Shaping a nanobody against an antibiotic biosynthesis monooxygenase

The target is an antibiotic biosynthesis monooxygenase from Bacillaceae.

Target sequence: MNVYIATGTLDFLKKIEKKYANEQMLAMLNENGAILLHETNGQTVFNEPRRFEVLESYGLLKKEGFVVMNNISVTNEGRPLFEHQFKQIAGTVVNTQGLTALRLLRPLSSNPYIIMTVWENKVLYQNWQSSNKTFDQLKVAFDGQHNIFTSVPNTNKYTIAEND

Starting nanobody: QVQLVESGGGLVQAGGSLRLSCTASGRDSSFNNDAWFRQAPGKEREFLATVSLSDGSTYYMDSVKGRFTISRDKGKNTVYLQMDSLKPEDTAVYYCTAVDSLRLMTLYWGQGTQVTVSS

In silico complex, binder last:
């Protein structure tokens, strides 16, 4: 199972989504633009997508909701530990109120991984985030501490573009 | 502040065994795993094994599976790496790590212990 992500205008991406209505596709947007996510065991329909393998998958991708993508760049040495540890974290998160889907996306290139969560709405995500206050902080010690992450994780948030 | 001290390294003949120890202090409840890494001269550091602090479950890389055993002593806040059937290729500095999974898997490292396997 793979995920392919394309960027573009919402109008253009919605035309692709409609053309491939039998495919599992998810158009979404924020202040910076729109993306179209394609989950498939087949080939991509995009010209130059970002390419991922799905390592963990919970829930169905509905055509509604609020999407959070945590972009995480990992050292080569840390990838096995990161993937193993995320599987344990995923098991604790999947029963969270308001969470409708979760994906761990491994890049087919070098980086980054994406942890994607889909929520019924932004408020339920914010409630969960508030009760897990330590999740948004990355501490990097320059004085001899070595982290498996190569940069500070960044977060993109989107609203799913509902059907017609 | 998290501190980790490795011990038990040394010189051993091929086919022999060593037991590494790592004592941790300063952890809070956000830490959920301990792990071992190693770095051979001129090579990148590599992950070897991890153990869960909650249920004791383990995970091993294929290169050491069946030869190395990670374990912990809850009462002494200590993690071990039992290394059997040692090969010259196992010569490296071995590092203990504490894993804070709630803080995006931040790792805290010891200073390392040298293991040298003679042919």
């Amino acid at each position: 199972m793979n995920v392919y992500i394309a960027t573009g205008t919402l109008d253009f991406l919605k035309k692709i989504e409609k053309k491939y209505a039998n495919e599992q596709m998810l158009a979404m947007l924020n202040e910076n633009g729109a993306i179209l996510l394609h989950e498939t065991n087949g080939q991509t329909v995009f010209n130059e997508p970002r390419r991922f393998e799905v390592l963990e998958s919970y829930g169905l991708l509905k055509k509604e909701g609020f999407v959070v993508m945590n972009n995480i760049s990992v050292t080569n040495e840390g990838r096995p530990l990161f993937e193993h540890q995320f599987k344990q974290i995923a098991g604790t998160v999947v029963n969270t109120q308001g969470l409708t889907a979760l994906r761990l996306l491994r890049p087919l290139s070098s980086n980054p991984y994406i942890i994607m969560t889909v929520w019924e709405n932004k408020v339920l995500y914010q409630n969960w985030q508030s009760s897990n206050k330590t999740f948004d902080q990355l501490k990097v010690a320059f004085d001899g501490q070595h982290n498996i992450f190569t940069s500070v994780p960044n977060t993109n948030k989107y609203t799913i573009a509902e059907n017609d | 502040q998290v501190q980790l001290v490795e011990s038990g390294g040394g010189l051993v003949q091929a086919g022999g065994s060593l037991r590494l120890s790592c004592t941790a202090s300063g952890r809070d409840s956000s830490f959920n795993n301990d792990a071992w890494f190693r770095q051979a001269p001129g090579k990148e550091r590599e992950f070897l094994a991890t153990v869960s602090l909650s249920d004791g479950s383990t995970y091993y890389m294929d290169s050491v599976k069946g030869r190395f055993t990670i374990s912990r002593d809850k009462g002494k806040n200590t993690v071990y790496l039992q290394m059997d059937s040692l090969k010259p290729e196992d010569t490296a500095v071995y590092y203990c790590t504490a894993v804070d999974s709630l803080r995006l898997m931040t790792l805290y490292w010891g200073q390392g212990t040298q293991v040298t396997v003679s042919s």

The site combines a helical surface of the target, including Pro80, Leu81, Phe82, His84, Gln85 and Ile89, with loop residues such as Leu138, Ile148 and Phe149. The nanobody meets it with its framework and three binding loops, CDR1 to CDR3. All structures and binding effects here come from computation rather than measurement. Each round modifies the template, the best design so far.

1. L107V shortens a CDR3 leucine resting on target Leu81 and Ile148. There is reason to expect that binding becomes neither stronger nor weaker. Valine keeps only the Ile148 contact, and binder Met105 loses its own contact with that target residue. The extra reach of leucine seems dispensable, and the template is unchanged.

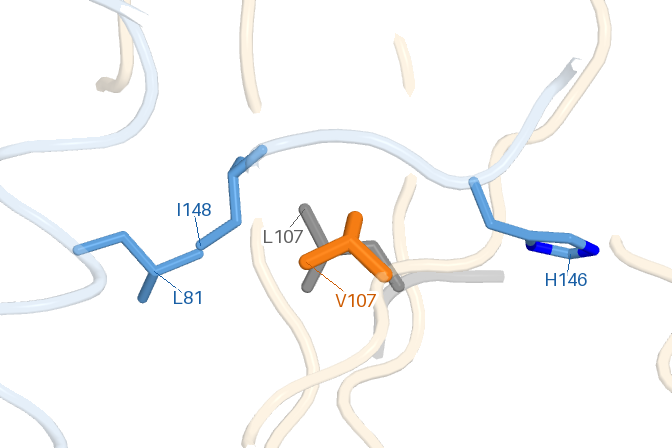
L107V beside target Leu81, His146 and Ile148, with the old side chain gray, the new one orange and target residues blue. Each close-up shows one of several predicted models, with close polar atoms joined by dashes; the text follows the consensus of the predictions, so the two can differ.

2. Y59Q in CDR2 comes with S101Q and T106L in CDR3. Tyr59 lies against target His84 and Ser101 against target Ile89, while Thr106 grazes target Lys139 and Asn147. These substitutions are expected to weaken the complex greatly, so the template stays. No reliable pose emerges. Losing the aromatic ring may matter, but the three effects cannot be separated.

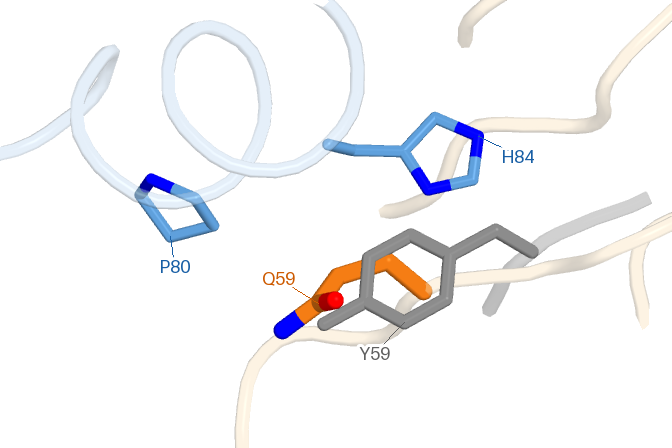
Y59Q near target Pro80 and His84.

3. N32T and N33T replace CDR1 asparagines that hydrogen-bond to target Gln85, and L102I alters a CDR3 residue brushing target Thr134. With these applied, predicted binding is maintained, and the template stays. Thr33 preserves its hydrogen bond, Thr32 only skims Gln85, and Ile102 grazes target Gln137. Binder Thr50 also leaves target Leu81. The bond from position 32 apparently contributes little here.

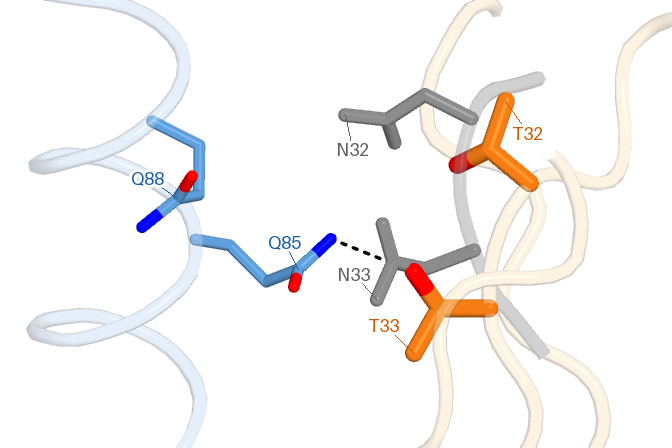
N33T and N32T with target Gln85 and Gln88.

4. T50N changes a CDR2 threonine that sits against target Leu81. In the model, this renders the binder less sticky toward the target, and it is not kept. The pose is uncertain, but the more polar asparagine plausibly suits a leucine neighbour less well than threonine, with its methyl group.

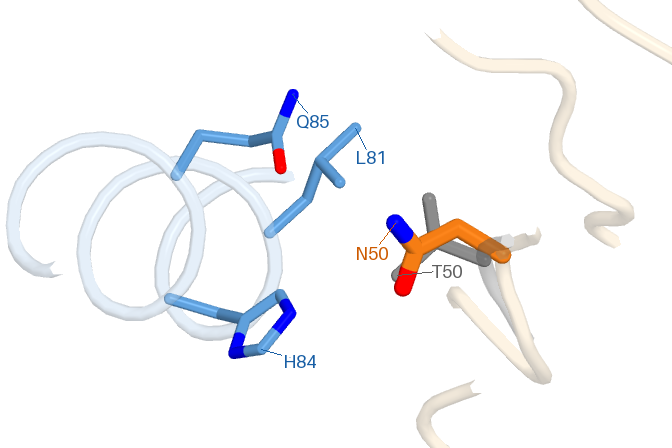
T50N beside target Leu81, His84 and Gln85.

5. N33Y, Y59S and Y108F span all three loops. Asn33 bonds to target Gln85, Tyr59 leans on target His84, and Tyr108 has no steady partner. There is reason to expect much weaker binding, so the template stays. The variant cannot be placed confidently. As in round 2, removing the ring at 59 is one suspect among several.

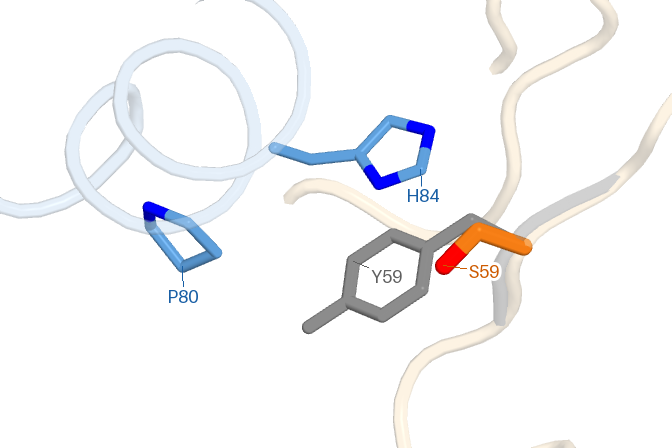
Y59S near target Pro80 and His84, with the variant laid onto the earlier design's pose.

6. N33G removes the side chain bonded to target Gln85. In CDR3, D100S changes a residue without steady contact, and S101K one touching target Ile89. The set is expected to strengthen the complex, and it becomes the template. None of the new residues holds the target steadily. Instead, binder Leu102 gains target Phe82 and Ile89, and binder Arg103 reaches target Lys133, although binder Leu104 leaves target Leu138. The benefit may be indirect, through a resettling of CDR3.

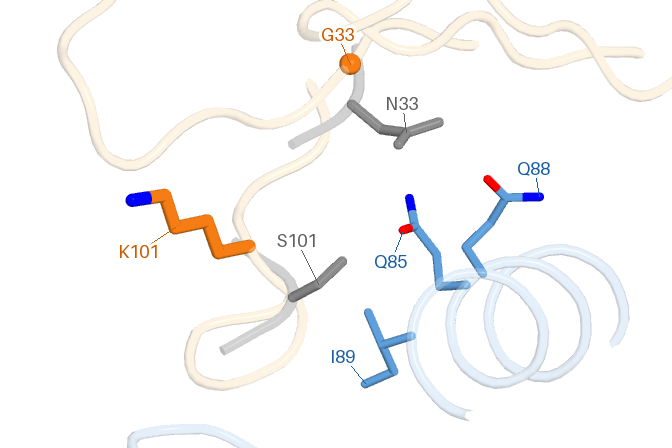
S101K and N33G with target Gln85, Gln88 and Ile89.

7. Y59H, R103G and T106I come together. Tyr59 touches target His84, Arg103 rests on target Lys133 and pairs backbones with target Lys139, and Thr106 grazes target Ala141. With these applied, predicted binding is reduced, and the template stays. His59 still meets His84, but Gly103 only brushes target Gln85, and Ile106 target His146. CDR3 gains some packing elsewhere, while binder Asn32 loses its bond to Gln85 and binder Leu102 leaves target Phe82. Glycine may loosen the loop, though its effect is not isolated.

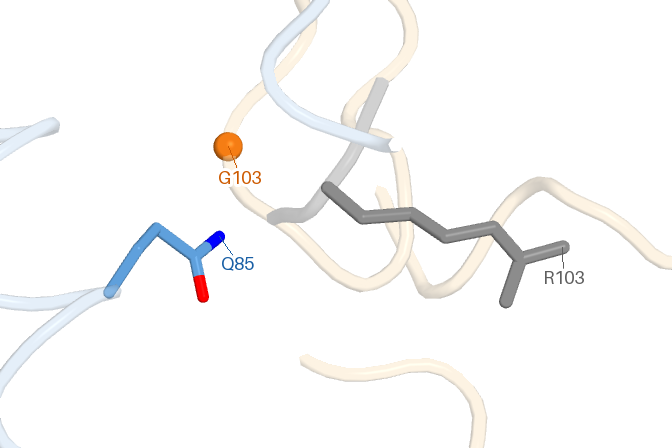
R103G near target Gln85, with the old binder laid onto the new pose.

8. T50I, Y59A and T106Y replace, respectively, residues touching target Leu81 and His84, touching His84, and grazing target Ala141. The modelled binder becomes far less sticky, and all three are dropped. There is no dependable pose to interpret. Every variant lacking a ring at 59 has shared this fate, though always with other substitutions present.

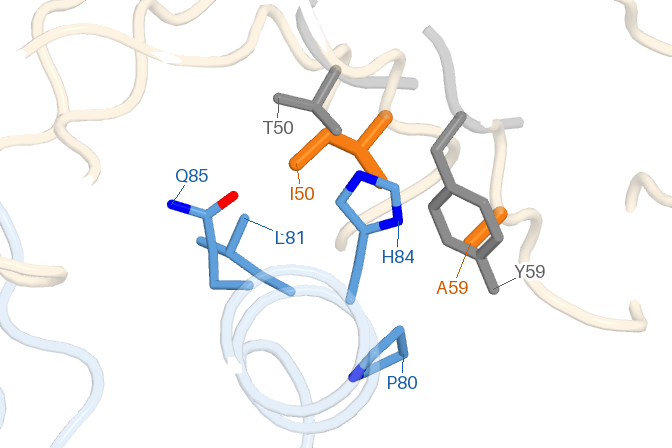
T50I and Y59A with target Pro80, Leu81, His84 and Gln85.

9. S52A removes the hydroxyl from a CDR2 serine with no steady target contact. There is reason to expect stronger binding, and Ala52 joins the template. It settles against target Gln88 as the pose shifts. Binder Asn32, Thr50 and Val51 gain hydrogen bonds to target Gln85, while the packing gained in round 6 disappears. A small nonpolar side chain probably lets CDR2 seat better on the helix.

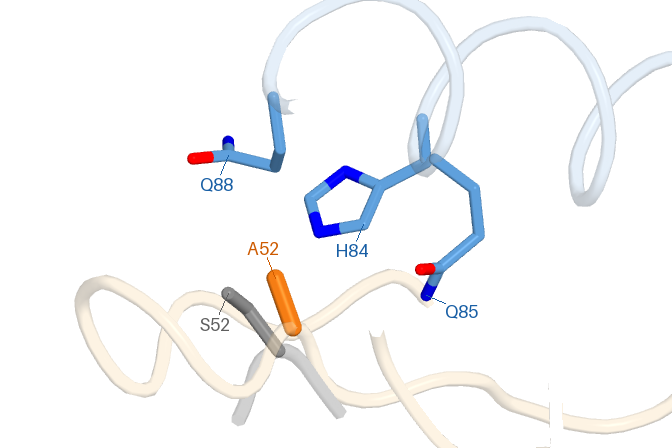
S52A with target His84, Gln85 and Gln88, with the old binder laid onto the new pose.

10. N32I replaces the CDR1 asparagine bonded to both the backbone and side chain of target Gln85. This is expected to strengthen the complex, and it is carried forward. Ile32 lies against target Gln88 and Ile89, and its backbone bonds to Gln88. Binder Ser54 takes over from Ala52 at Gln88, and binder Leu104 reaches Ile89. Nonpolar packing and new backbone bonds seem to outweigh the contacts given up.

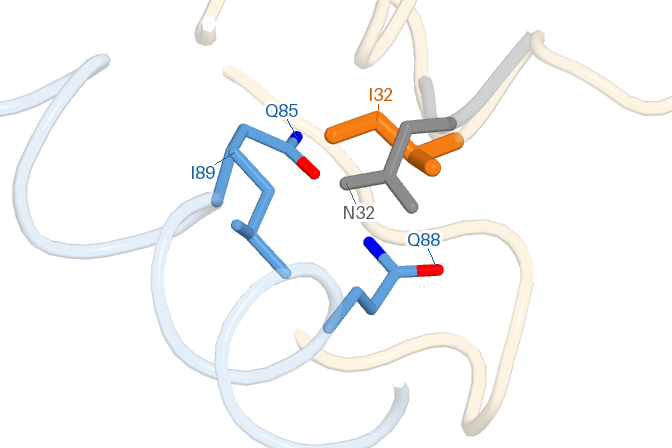
N32I beside target Gln85, Gln88 and Ile89.

11. G56D, R103E and L107V are combined. Gly56 in CDR2 has no steady partner, Arg103 pairs backbones with target Thr134, and Leu107 does so with target His146 while touching target Leu81 and Ile148. With these applied, predicted binding is enhanced, and all three enter the template. Glu103 forms a salt bridge with target Lys139, Val107 keeps both nonpolar contacts, and Asp56 remains free. Binder Phe37, Met105 and Trp109 also gain packing. The charge pair is a likely contributor, but it is not tested alone.

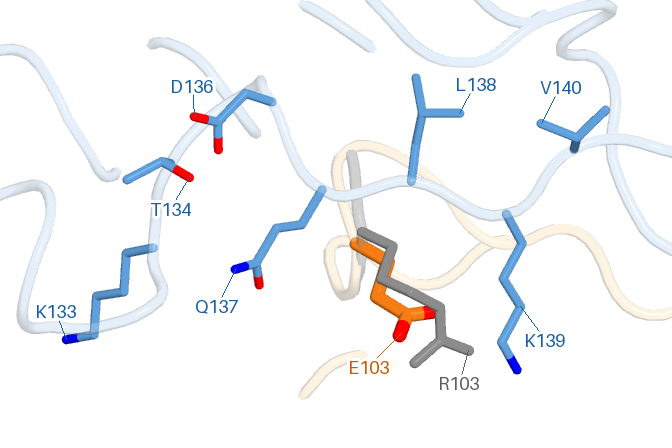
R103E beside the target stretch from Lys133 to Val140, including Lys139.

12. V51W and S57G in CDR2 accompany V107Y. The Val51 backbone bonds to target Gln85, Ser57 bonds to target His84, and Val107 touches target Leu81 and Ile148. In the model, these render the binder far less sticky, so the template stays. No trustworthy pose is found. The bulky rings may not fit, and glycine removes a bonding hydroxyl.

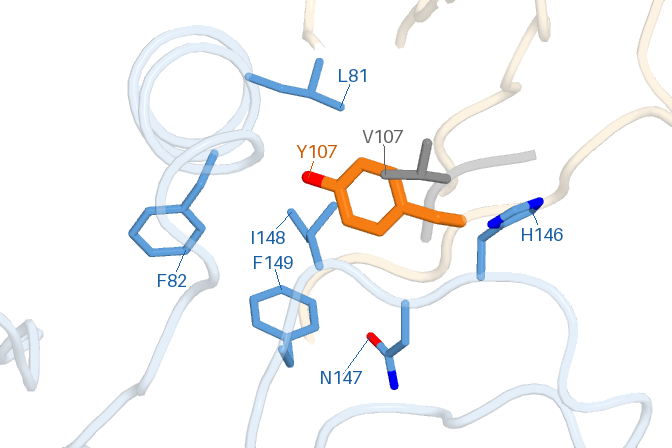
V107Y among target Leu81, Phe82, His146, Ile148 and Phe149.

13. I32S puts a small polar residue where isoleucine covers target Gln88 and Ile89. There is reason to expect much weaker binding, and Ile32 stays. Ser32 bonds to target Gln85, but binder Ser54 loses its backbone bond to Gln88, and binder Leu104 loses target Phe82 and Ile89. As round 10 suggests, nonpolar bulk at 32 seems to support contacts in the other loops.

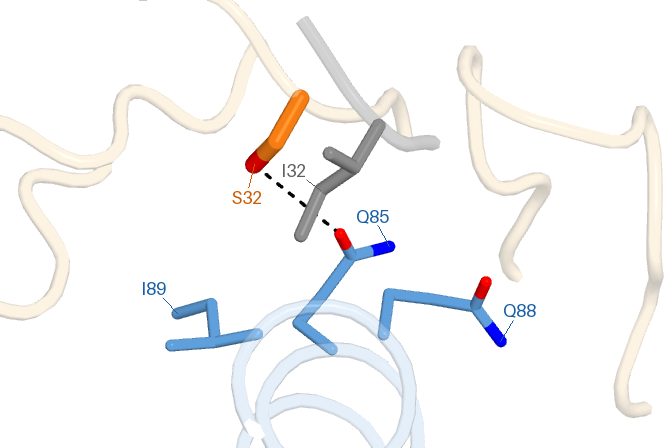
I32S with target Gln85, Gln88 and Ile89.

14. S57R replaces the serine whose backbone and side chain both bond to target His84. This is expected to weaken the complex, and it is not kept. Both bonds vanish, and Arg57 lies near target Lys87. Repulsion between the positive charges probably adds to the cost.

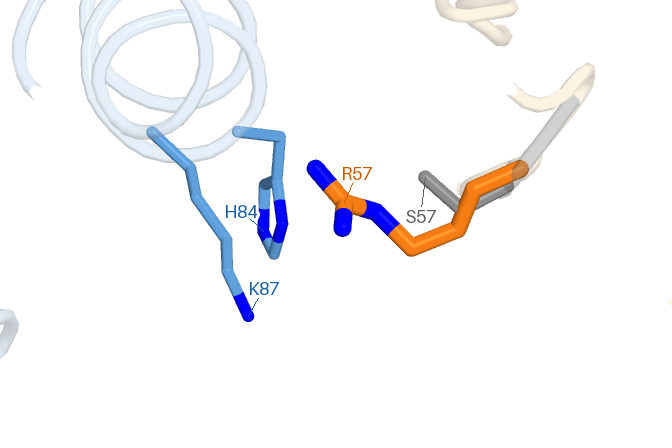
S57R near target His84 and Lys87.

15. L104H changes the CDR3 leucine nestled among target Ile72, Phe82, Ile89, Ile115, Phe135, Leu138 and Phe149. With it applied, predicted binding is sharply reduced, and Leu104 stays. The pose shifts, histidine touches only target Ile72, Leu138 and Pro153, and backbone bonds to target Gln88 are lost. A polar ring is presumably a poor match for this hydrophobic pocket.

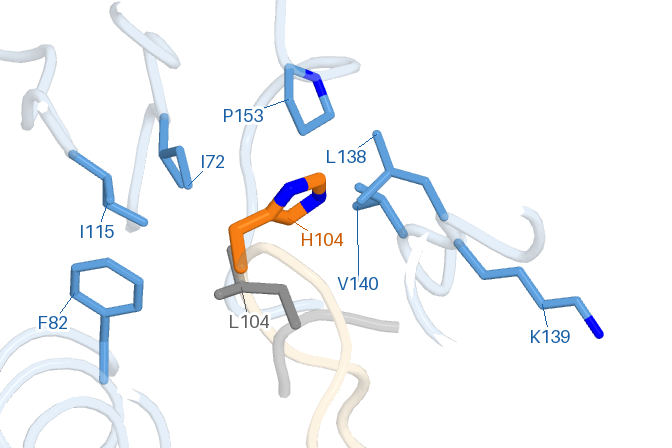
L104H among target Ile72, Phe82, Ile115, Leu138 and Pro153.

16. M105V shortens the CDR3 methionine spanning target Phe82, Gln85, Ile89, Ile148 and Phe149. The modelled binder becomes far less sticky, and Met105 stays. Valine retains only Phe82 and Ile148, while binder Ile32 and Ser54 lose their backbone bonds to target Gln88. A short, branched side chain apparently cannot match methionine's flexible reach.

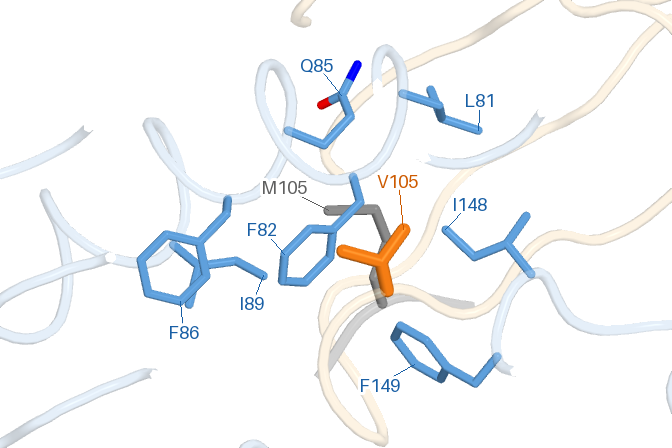
M105V among target Phe82, Gln85, Ile89, Ile148 and Phe149.

The best design is the template from round 11, carrying N32I, N33G, S52A, G56D, D100S, S101K, R103E and L107V. It is predicted to bind far better than the starting nanobody, with a confidently modelled interface.

Final sequence: QVQLVESGGGLVQAGGSLRLSCTASGRDSSFIGDAWFRQAPGKEREFLATVALSDDSTYYMDSVKGRFTISRDKGKNTVYLQMDSLKPEDTAVYYCTAVSKLELMTVYWGQGTQVTVSS

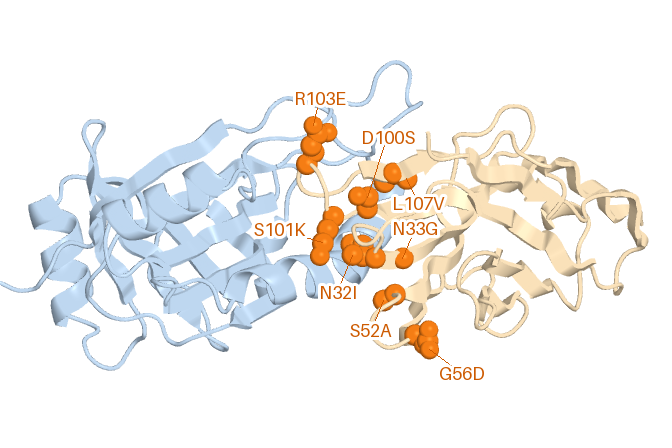
The whole final complex, with the target pale blue, the binder pale orange and side chains that differ from the start as orange spheres.

Against this target, the predictions favor a hydrophobic core: leucine at binder position 104 in the pocket, a long, flexible methionine at 105, and isoleucine at 32 against target Gln88 and Ile89. Valine or leucine suffices at 107, while framework Phe37 and Phe47 cover target Leu81.

Around that core, they favor compact CDR2 residues: alanine at 52, with Thr50, Ser54 and Ser57 hydrogen-bonding to target Gln85, Gln88 and His84, respectively. Salt bridges join binder Glu103 to target Lys139 and binder Arg45 to target Glu77. Glutamate at 103 and an aromatic ring at 59 look useful, though the evidence comes from combined substitutions.

The predictions argue against serine at 32, asparagine at 50, arginine at 57, histidine at 104 and valine at 105, and more tentatively against bulky rings at 51 and 107.